Side-chain substitutions in a nanobody directed at a PTS IIA subunit

The target was subunit IIA of a PTS sugar transporter from an unclassified Gemella, or possibly one domain of it. The site comprised a helical face and an adjoining region of helix, loop and strand. All structures and outcomes were computed, with binding effects predicted from modelled interfaces rather than measured.

Target sequence: MIVDILKVNKTENIEGVYREVADYLHTNKILADKCVFFEELKHREELGSIKIYDDVYLPHILSENILKNIILRVDGYREKVLFILIGNADEEVRSKIFRIITKLLDRNFIEELFRYSKQEFEEKIKII

Starting nanobody sequence: EVQLVESGGGLVQAGGSLRLSCVASGIDISSYIMAWYRQPPGNERDWVATIYYDETEYADSVKGRFTVSRDNAKNTLYLQMNSLEPEDTATYYCWDLERNIWGQGTLVTVSS

Predicted structure:
Amino acid sequence: MIVDILKVNKTENIEGVYREVADYLHTNKILADKCVFFEELKHREELGSIKIYDDVYLPHILSENILKNIILRVDGYREKVLFILIGNADEEVRSKIFRIITKLLDRNFIEELFRYSKQEFEEKIKII
Amino acid sequence: EVQLVESGGGLVQAGGSLRLSCVASGIDISSYIMAWYRQPPGNERDWVATIYYDETEYADSVKGRFTVSRDNAKNTLYLQMNSLEPEDTATYYCWDLERNIWGQGTLVTVSS
């Protein structure tokens, strides 16, 4: 599982964040098709809001379009955005994702997580 | 349509116990991450407990006092609350992560 941070530039809305993330993931061979990715995000949002708090987005997708499992923190946007993108989920990955998601439901943990350096963020997520 | 209906709230003295229920329809709760949240008067909703299959997690403020469980045959989620404190006074909500849907809530009032 990859744990990474992307800093976005001059992004005015969440759709701009999605675009920068899609470009990054595709360039790094983590995402197979950007158009499919946008469709998957749209369908996910139609199921229910990915906004778990007023200031926190938790976009999450399980799809074959995701070539490598990744947790991606977004820096540089006015609200907190954390992507959980899974292409292959065995029982171990599923349990890890449950523990991570549960920690993210604690508002104090989210606030600390977005203050960490890249190294601290990676270490903190990996030890969960 | 997915619907969550909480019940079991009420007035209880400090130190007492109460069991909340959340009956789900339109979704099989056995396969999804389900959670309890609470909203104290005048405050935002705070996470309380999460369950997924046989795994559970709790907020530090309720560990050892609250237990989340489910009955898959009744498609019902439970929150057993013991050693209640006045600070536990809140409207309690059942929540489905995937649909991001909430029940209507059930009020718990803990008196001193």
């Amino acid at each position: 599982m990859i744990v990474d941070i992307l800093k976005v530039n001059k992004t005015e809305n969440i759709e701009g964040v999605y675009r920068e993330v899609a470009d990054y993931l595709h360039t790094n061979k983590i995402l197979a098709d950007k158009c499919v990715f946008f469709e998957e995000l749209k369908h996910r949002e139609e199921l229910g809001s990915i906004k778990i708090y007023d200031d926190v987005y938790l976009p999450h997708i399980l799809s074959e379009n995701i070539l490598k499992n990744i947790i991606l923190r977004v820096d540089g946007y006015r609200e907190k955005v954390l992507f959980i993108l899974i292409g292959n989920a065995d029982e171990e990955v599923r349990s890890k994702i449950f523990r991570i998601i549960t920690k993210l439901l604690d508002r104090n943990f989210i606030e600390e997580l977005f203050r960490y350096s890249k190294q601290e963020f990676e270490e903190k997520i990996k030890i969960i | 349509e997915v619907q969550l209906v909480e019940s079991g709230g009420g007035l209880v003295q400090a130190g007492g116990s109460l069991r909340l229920s959340c009956v789900a329809s339109g979704i099989d709760i056995s396969s999804y991450i389900m959670a309890w949240y609470r909203q104290p008067p005048g405050n935002e909703r705070d996470w309380v407990a999460t369950i997924y299959y046989d795994e559970t997690e709790y907020a530090d403020s309720v560990k050892g006092r609250f237990t989340v469980s489910r009955d898959n045959a009744k498609n019902t989620l439970y929150l057993q609350m013991n050693s209640l404190e006045p600070e536990d006074t809140a409207t309690y909500y059942c929540w489905d992560l995937e649909r991001n849907i909430w029940g209507q809530g059930t009020l718990v009032t803990v008196s001193s």

Residues were numbered sequentially along each chain, without an antibody numbering scheme. On the target, the helical face ran from Ser95 to Leu105, and the adjoining region included Arg44, Ser49, Lys51, Ile52 and His60. Each design introduced one nanobody mutation into the current lead, initially the starting sequence.

1. Ile33Phe altered a CDR1 residue that packed against the target's Phe98 and Ile101. The variant's predicted binding outperformed the starting design, and it became the current lead. Phenylalanine kept these contacts and reached Leu105, probably fitting the nonpolar face better than the shorter, β-branched isoleucine.

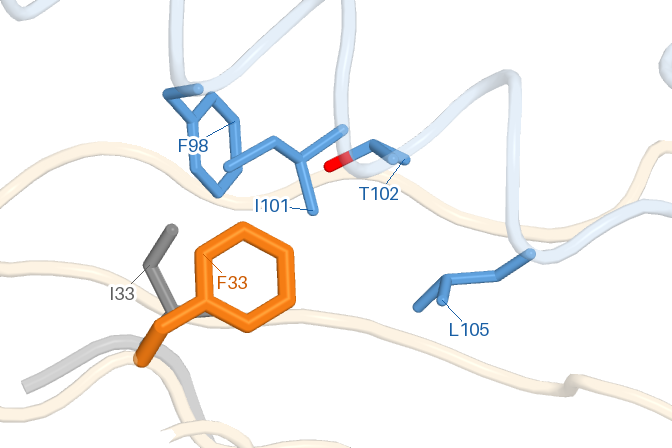
Ile33Phe beside the target's Phe98, Ile101, Thr102 and Leu105, with the old side chain gray, the new one orange and target residues blue. Only one of the repeated predictions is pictured each time, with dashes for its possible hydrogen bonds; the discussion ignores those that don't recur across predictions.

2. Thr50Ile replaced a CDR2 threonine that lay against the target's Phe98 and Thr102 and hydrogen-bonded to the latter. The variant was a weaker predicted binder than the current lead. Isoleucine reached Leu105 but could not form the hydrogen bond, and the nanobody's Phe33 and Trp95 lost Leu105. Extra nonpolar bulk apparently did not compensate for the hydroxyl.

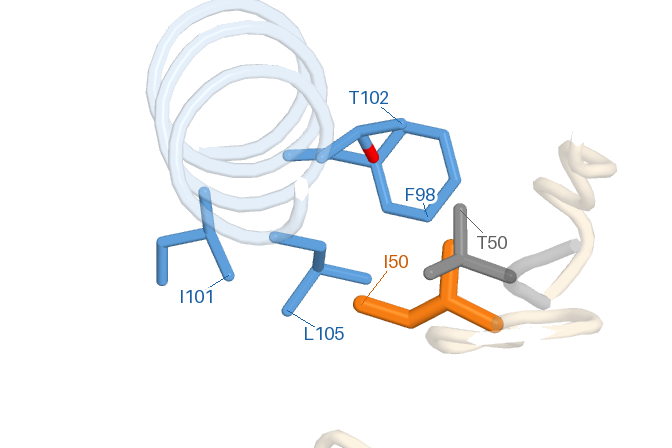
Thr50Ile with the target's Phe98, Ile101, Thr102 and Leu105.

3. Glu98Asp shortened a CDR3 residue that formed a salt bridge and a backbone hydrogen bond with the target's Arg44, and a hydrogen bond with His60. The mutation undermined the modelled interaction. Aspartate retained the hydrogen bonds but lost the salt bridge, presumably because its carboxylate fell short of the arginine.

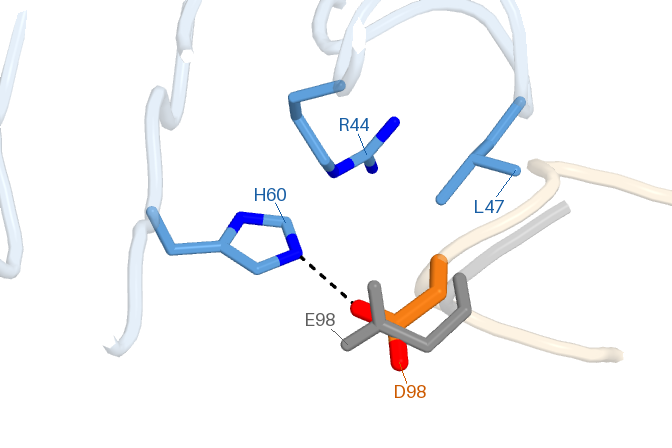
Glu98Asp with the target's Arg44, Leu47 and His60.

4. Phe33Leu removed the CDR1 ring that contacted the target's Phe98, Ile101 and Leu105. Predicted binding paralleled that of the current lead, which was retained. Leucine touched only Phe98 and Ile101, suggesting that neither aromaticity nor the Leu105 contact was essential, and that side-chain shape better explained the earlier gain over isoleucine.

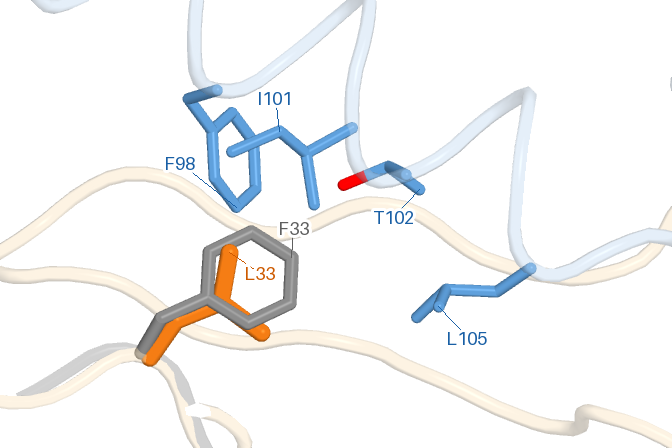
Phe33Leu with the target's Phe98, Ile101, Thr102 and Leu105.

5. Ala35Met enlarged a CDR1 residue that only grazed the target's Leu105. The variant was predicted to be a far weaker binder than the current lead. No reliable binding arrangement emerged, so its contacts could not be interpreted, although there may have been too little room for methionine.

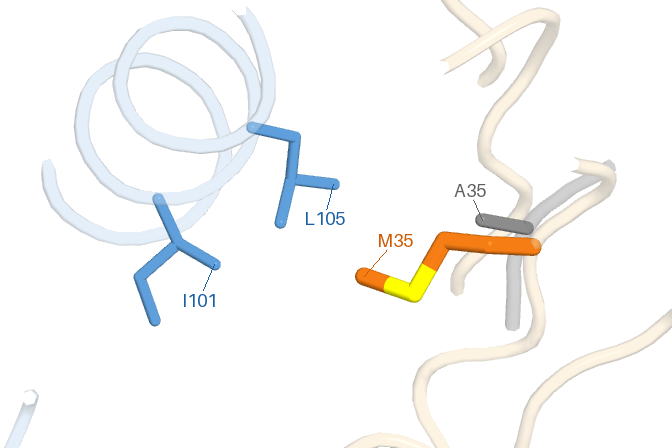
Ala35Met with the target's Ile101 and Leu105.

6. Ala35Pro replaced the same alanine, at the edge of contact with the target's Leu105. The computed interaction was severely undermined. Proline did pack against Leu105, so the contact itself offered no explanation. Its ring restricts the backbone and removes an amide hydrogen, which may have disturbed the nanobody's local structure.

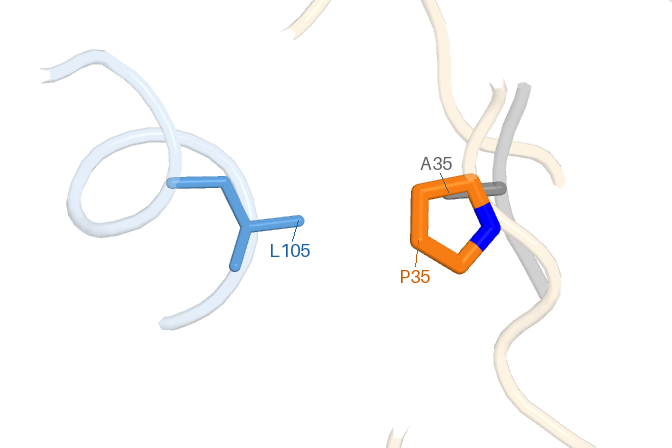
Ala35Pro with the target's Leu105.

7. Tyr52Arg exchanged a CDR2 tyrosine resting on the target's Arg94 and Phe98. Predicted binding fell far below that of the current lead. Arginine kept Phe98 and formed a salt bridge with Glu91, but placed its positive charge near Arg94. Repulsion probably outweighed the new pairing, and the nanobody's Leu97 and Glu98 also lost the target's His60.

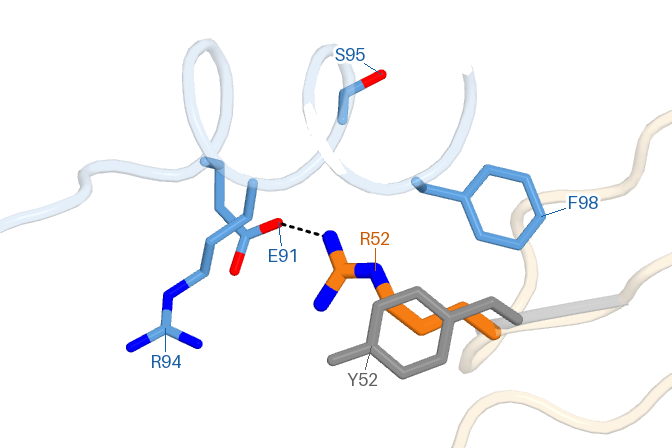
Tyr52Arg with the target's Glu91, Arg94, Ser95 and Phe98.

8. Glu57Met replaced a CDR2 glutamate that packed against the target's Phe98 and Thr102. The variant was a stronger predicted binder and became the current lead. Methionine preserved that packing and extended it to Arg99. A flexible, nonpolar chain plausibly suited this surface better than a carboxylate without a charged partner.

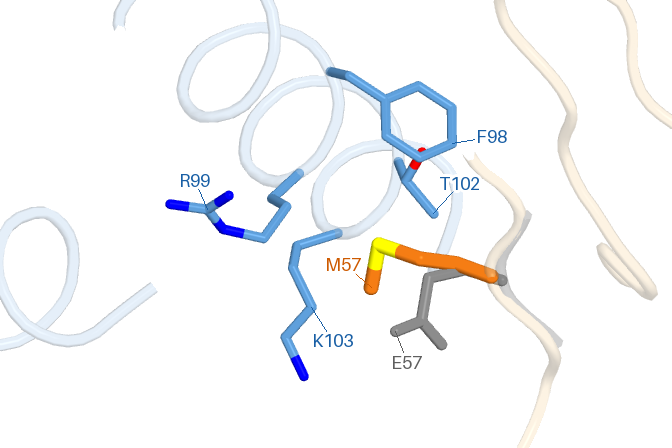
Glu57Met with the target's Phe98, Arg99, Thr102 and Lys103.

9. Tyr52Gln revisited the CDR2 tyrosine, which now touched only the target's Phe98. The mutation reinforced the modelled interaction and was carried forward. Glutamine maintained the contact, while the nanobody's Glu55 gained a salt bridge to the target's Arg99. A smaller, neutral residue may have let the loop settle without the repulsion inferred for arginine.

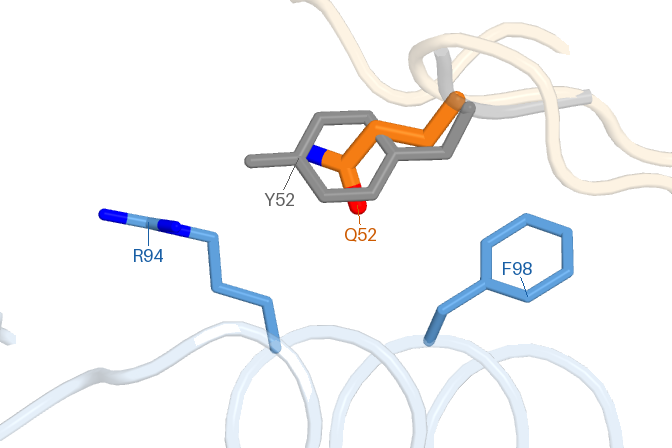
Tyr52Gln with the target's Arg94 and Phe98.

10. Met57Phe introduced a ring where the CDR2 methionine lay across the target's Phe98, Arg99 and Thr102. The variant greatly underperformed the current lead in predicted binding. Residue 57 lost Phe98 and the nanobody shifted, breaking the hydrogen bonds from its Thr50 and framework Tyr37 to the target's Thr102 and Tyr53, respectively. The rigid ring apparently could not follow the surface as methionine did.

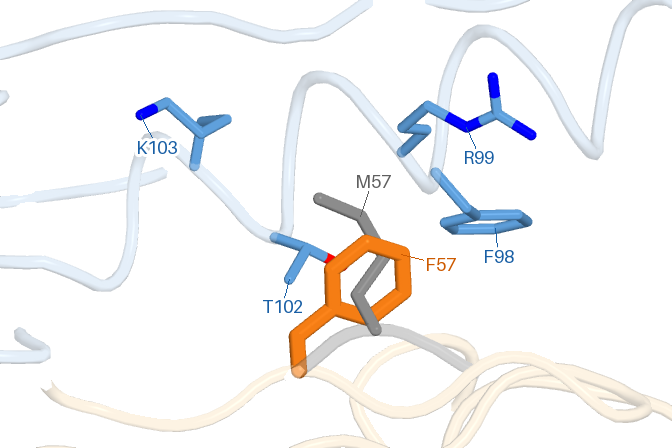
Met57Phe with the target's Phe98, Arg99, Thr102 and Lys103.

11. Leu97Ile moved the branch point of a CDR3 residue that packed against the target's His60 and Ile101. The variant was a much weaker predicted binder. Isoleucine lost those contacts and merely brushed Leu105, while the nanobody's Phe33 lost Thr102 and Leu105. Because the two isomers are similarly hydrophobic, shape was the likely cause.

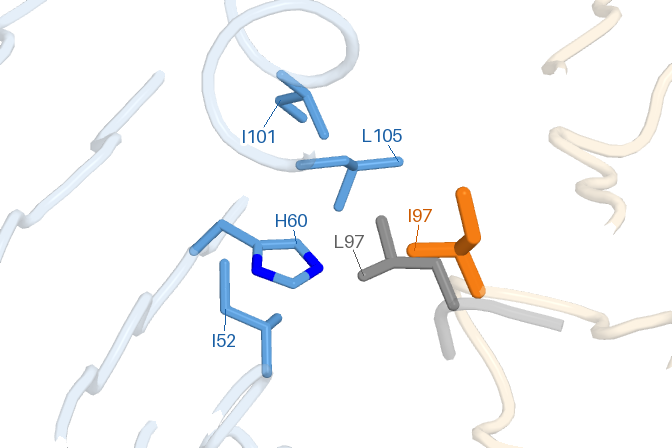
Leu97Ile with the target's Ile52, His60, Ile101 and Leu105.

12. Glu55Ser truncated a CDR2 glutamate that packed against the target's Ser95 and Phe98, hydrogen-bonded to Ser95 and paired with Arg99. The predicted interaction was greatly undermined. Serine retained only Phe98, apparently lacking the length and charge needed to engage the polar partners.

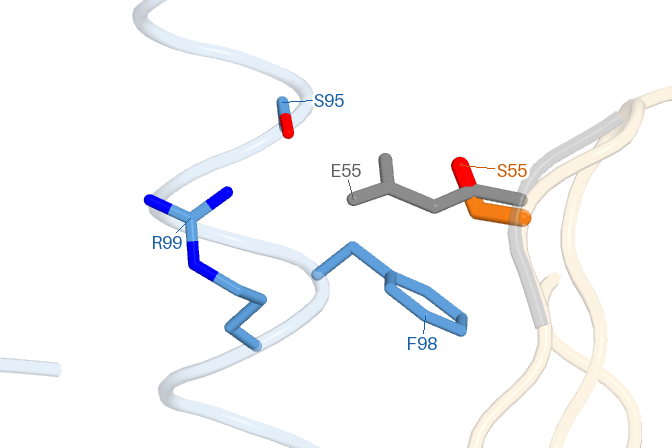
Glu55Ser with the target's Ser95, Phe98 and Arg99.

13. Trp95Phe reduced a CDR3 residue that contacted the target's Ile52 and Leu105. Computed binding fell well short of the current lead. Phenylalanine made no persistent target contact, and the nanobody's Tyr37 and Thr50 lost their hydrogen bonds to the target. The larger indole was probably needed to span the loop and helical face.

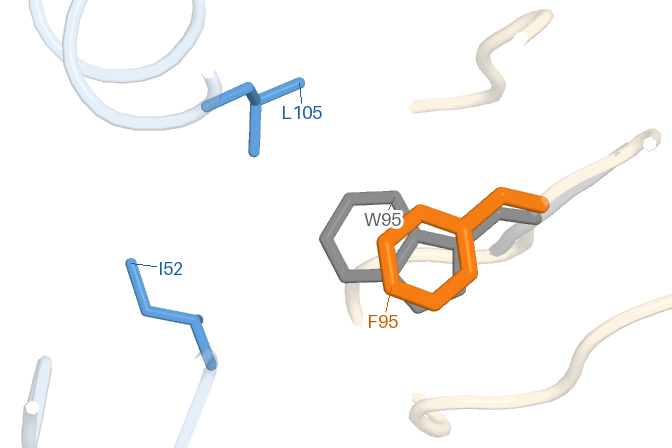
Trp95Phe with the target's Ile52 and Leu105.

14. Leu97Ser placed a small polar residue where the CDR3 leucine met the target's His60 and Ile101. The variant was expected to bind far more weakly than the current lead. Serine only skimmed Arg44, the nanobody's Trp95 lost Ile52, and its Glu98 lost the backbone hydrogen bond to Arg44. Removing leucine's bulk seemed to unseat the neighbouring residues.

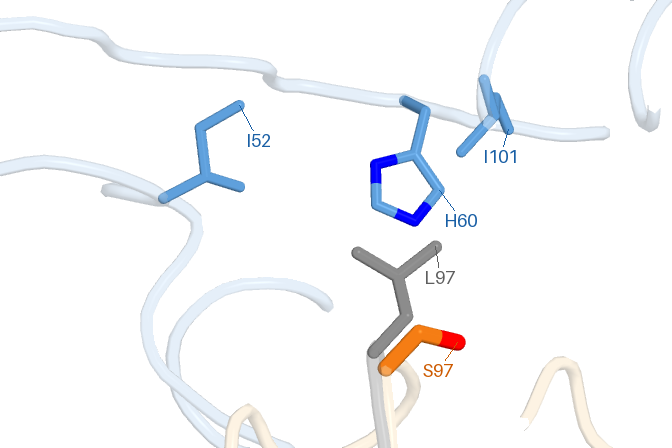
Leu97Ser with the target's Ile52, His60 and Ile101.

15. Leu97Tyr substituted an aromatic residue for the same leucine against the target's His60 and Ile101. The modelled interaction was sharply undermined. Tyrosine kept Ile101 and exchanged His60 for Leu58, while the nanobody's Trp95 lost Ile52 and its Glu98 lost the Arg44 salt bridge. Together, the substitutions here suggested a space closely matched to leucine.

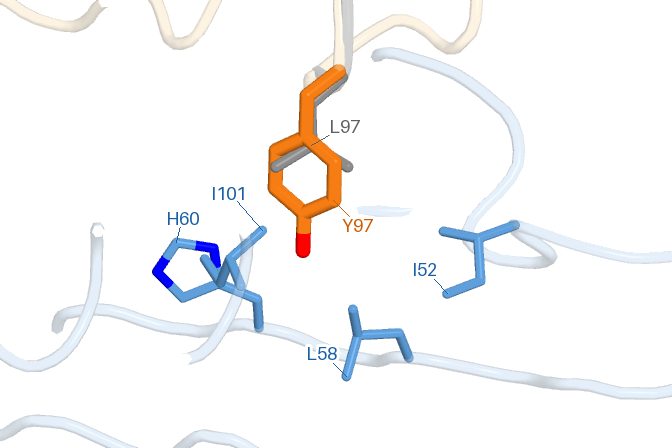
Leu97Tyr with the target's Ile52, Leu58, His60 and Ile101.

16. Phe33Tyr added a hydroxyl to the CDR1 ring, which now contacted the target's Phe98, Ile101, Thr102 and Leu105. The variant's predicted binding underperformed the current lead. Tyrosine kept this packing and hydrogen-bonded to Thr102, including its backbone, but the nanobody's Tyr37 lost its bond to the target's Tyr53. Accommodating a hydroxyl on this largely nonpolar face may have cost more than the new bonds returned.

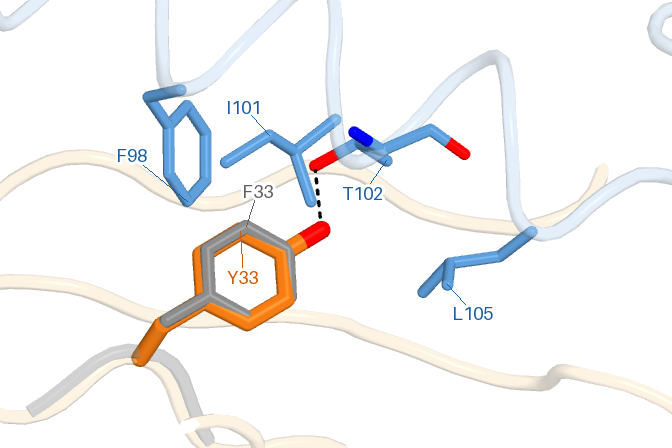
Phe33Tyr with the target's Phe98, Ile101, Thr102 and Leu105.

17. Tyr32Arg changed a CDR1 residue that had no persistent contact with the target. The variant was a stronger predicted binder and became the current lead. Arginine likewise made no lasting contact, so the interface did not explain the gain. An indirect effect on loop conformation or overall charge remained possible.

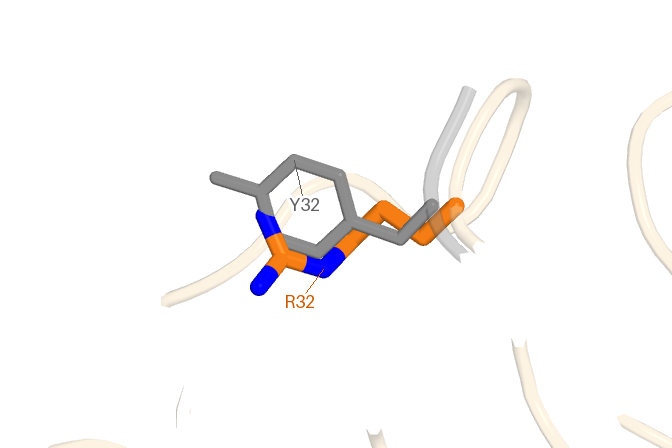
Tyr32Arg, with no target residue near enough to be drawn.

18. Asn100Lys replaced a CDR3 asparagine that packed against the target's Ser49 and hydrogen-bonded to the backbone of Ser49 and Lys51. The predicted interaction was heavily undermined. Lysine kept the Ser49 contacts but lost the Lys51 bond and brought positive charge near Arg44. A compact, neutral amide probably suited this loop better.

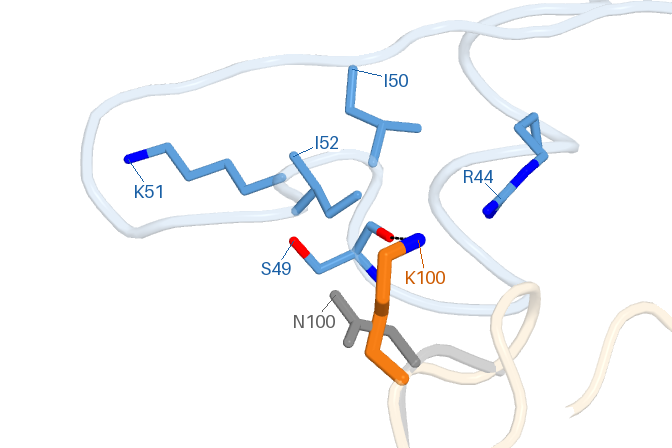
Asn100Lys with the target's Arg44, Ser49, Ile50, Lys51 and Ile52.

19. Ile51Leu altered a CDR2 residue in marginal contact with the target's Phe98. Predicted binding paralleled that of the current lead, which was retained. Leucine was equally peripheral, consistent with a position that contributed little directly to the interface.

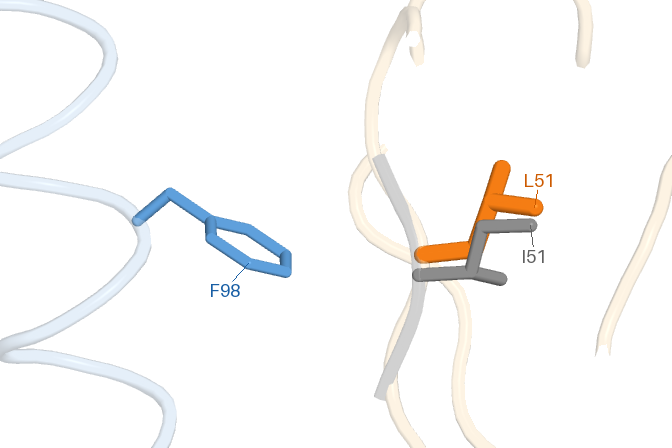
Ile51Leu with the target's Phe98.

The best design overall combined Tyr32Arg, Ile33Phe, Tyr52Gln and Glu57Met. Its predicted binding far exceeded that of the starting nanobody, and its interface was modelled with confidence.

Final nanobody sequence: EVQLVESGGGLVQAGGSLRLSCVASGIDISSRFMAWYRQPPGNERDWVATIQYDETMYADSVKGRFTVSRDNAKNTLYLQMNSLEPEDTATYYCWDLERNIWGQGTLVTVSS

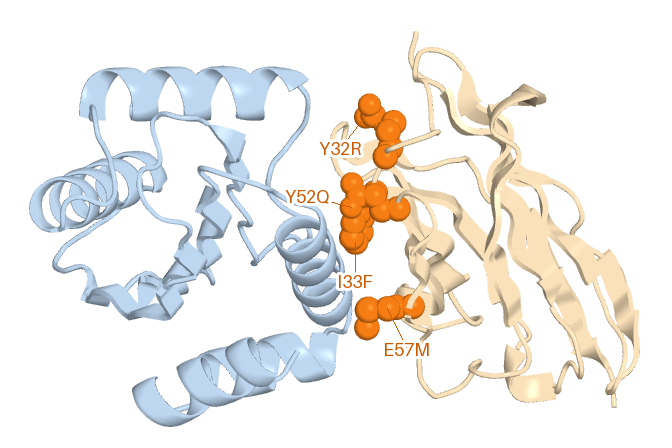
The final complex, with the target pale blue, the nanobody pale orange and side chains that differ from the start as orange spheres.

On the target's helical face, the predictions favored well-fitted nonpolar residues over Phe98, Ile101, Thr102 and Leu105. The nanobody supplied these through phenylalanine or leucine at 33, flexible methionine at 57 and the untested framework Trp47. Polar residues completed this side: threonine at 50 bonded to the target's Thr102, glutamate at 55 engaged Ser95 and Arg99, and neutral glutamine at 52 lay against Phe98. Arginine at 32 was favored for reasons that remained unclear.

Toward the adjoining region, the predictions favored the original CDR3 residues: tryptophan at 95 spanning the target's Ile52 and Leu105, leucine at 97 against His60 and Ile101, and asparagine at 100 bonding to the loop backbone. Glutamate was preferred to aspartate at 98, although the final model showed it packing against Leu47 and bonding to Arg44 through backbone, without the earlier salt bridge. The hydrogen bond from the nanobody's Tyr37 to the target's Tyr53 disappeared in many disfavored designs and appeared worth preserving.

The predictions disfavored positive charge near the target's Arg44 or Arg94, methionine or proline in place of the nanobody's Ala35, a rigid ring at 57, a hydroxyl on the ring at 33, and each tested replacement of Leu97. Added contacts alone did not ensure better predicted binding, particularly when established ones were lost elsewhere.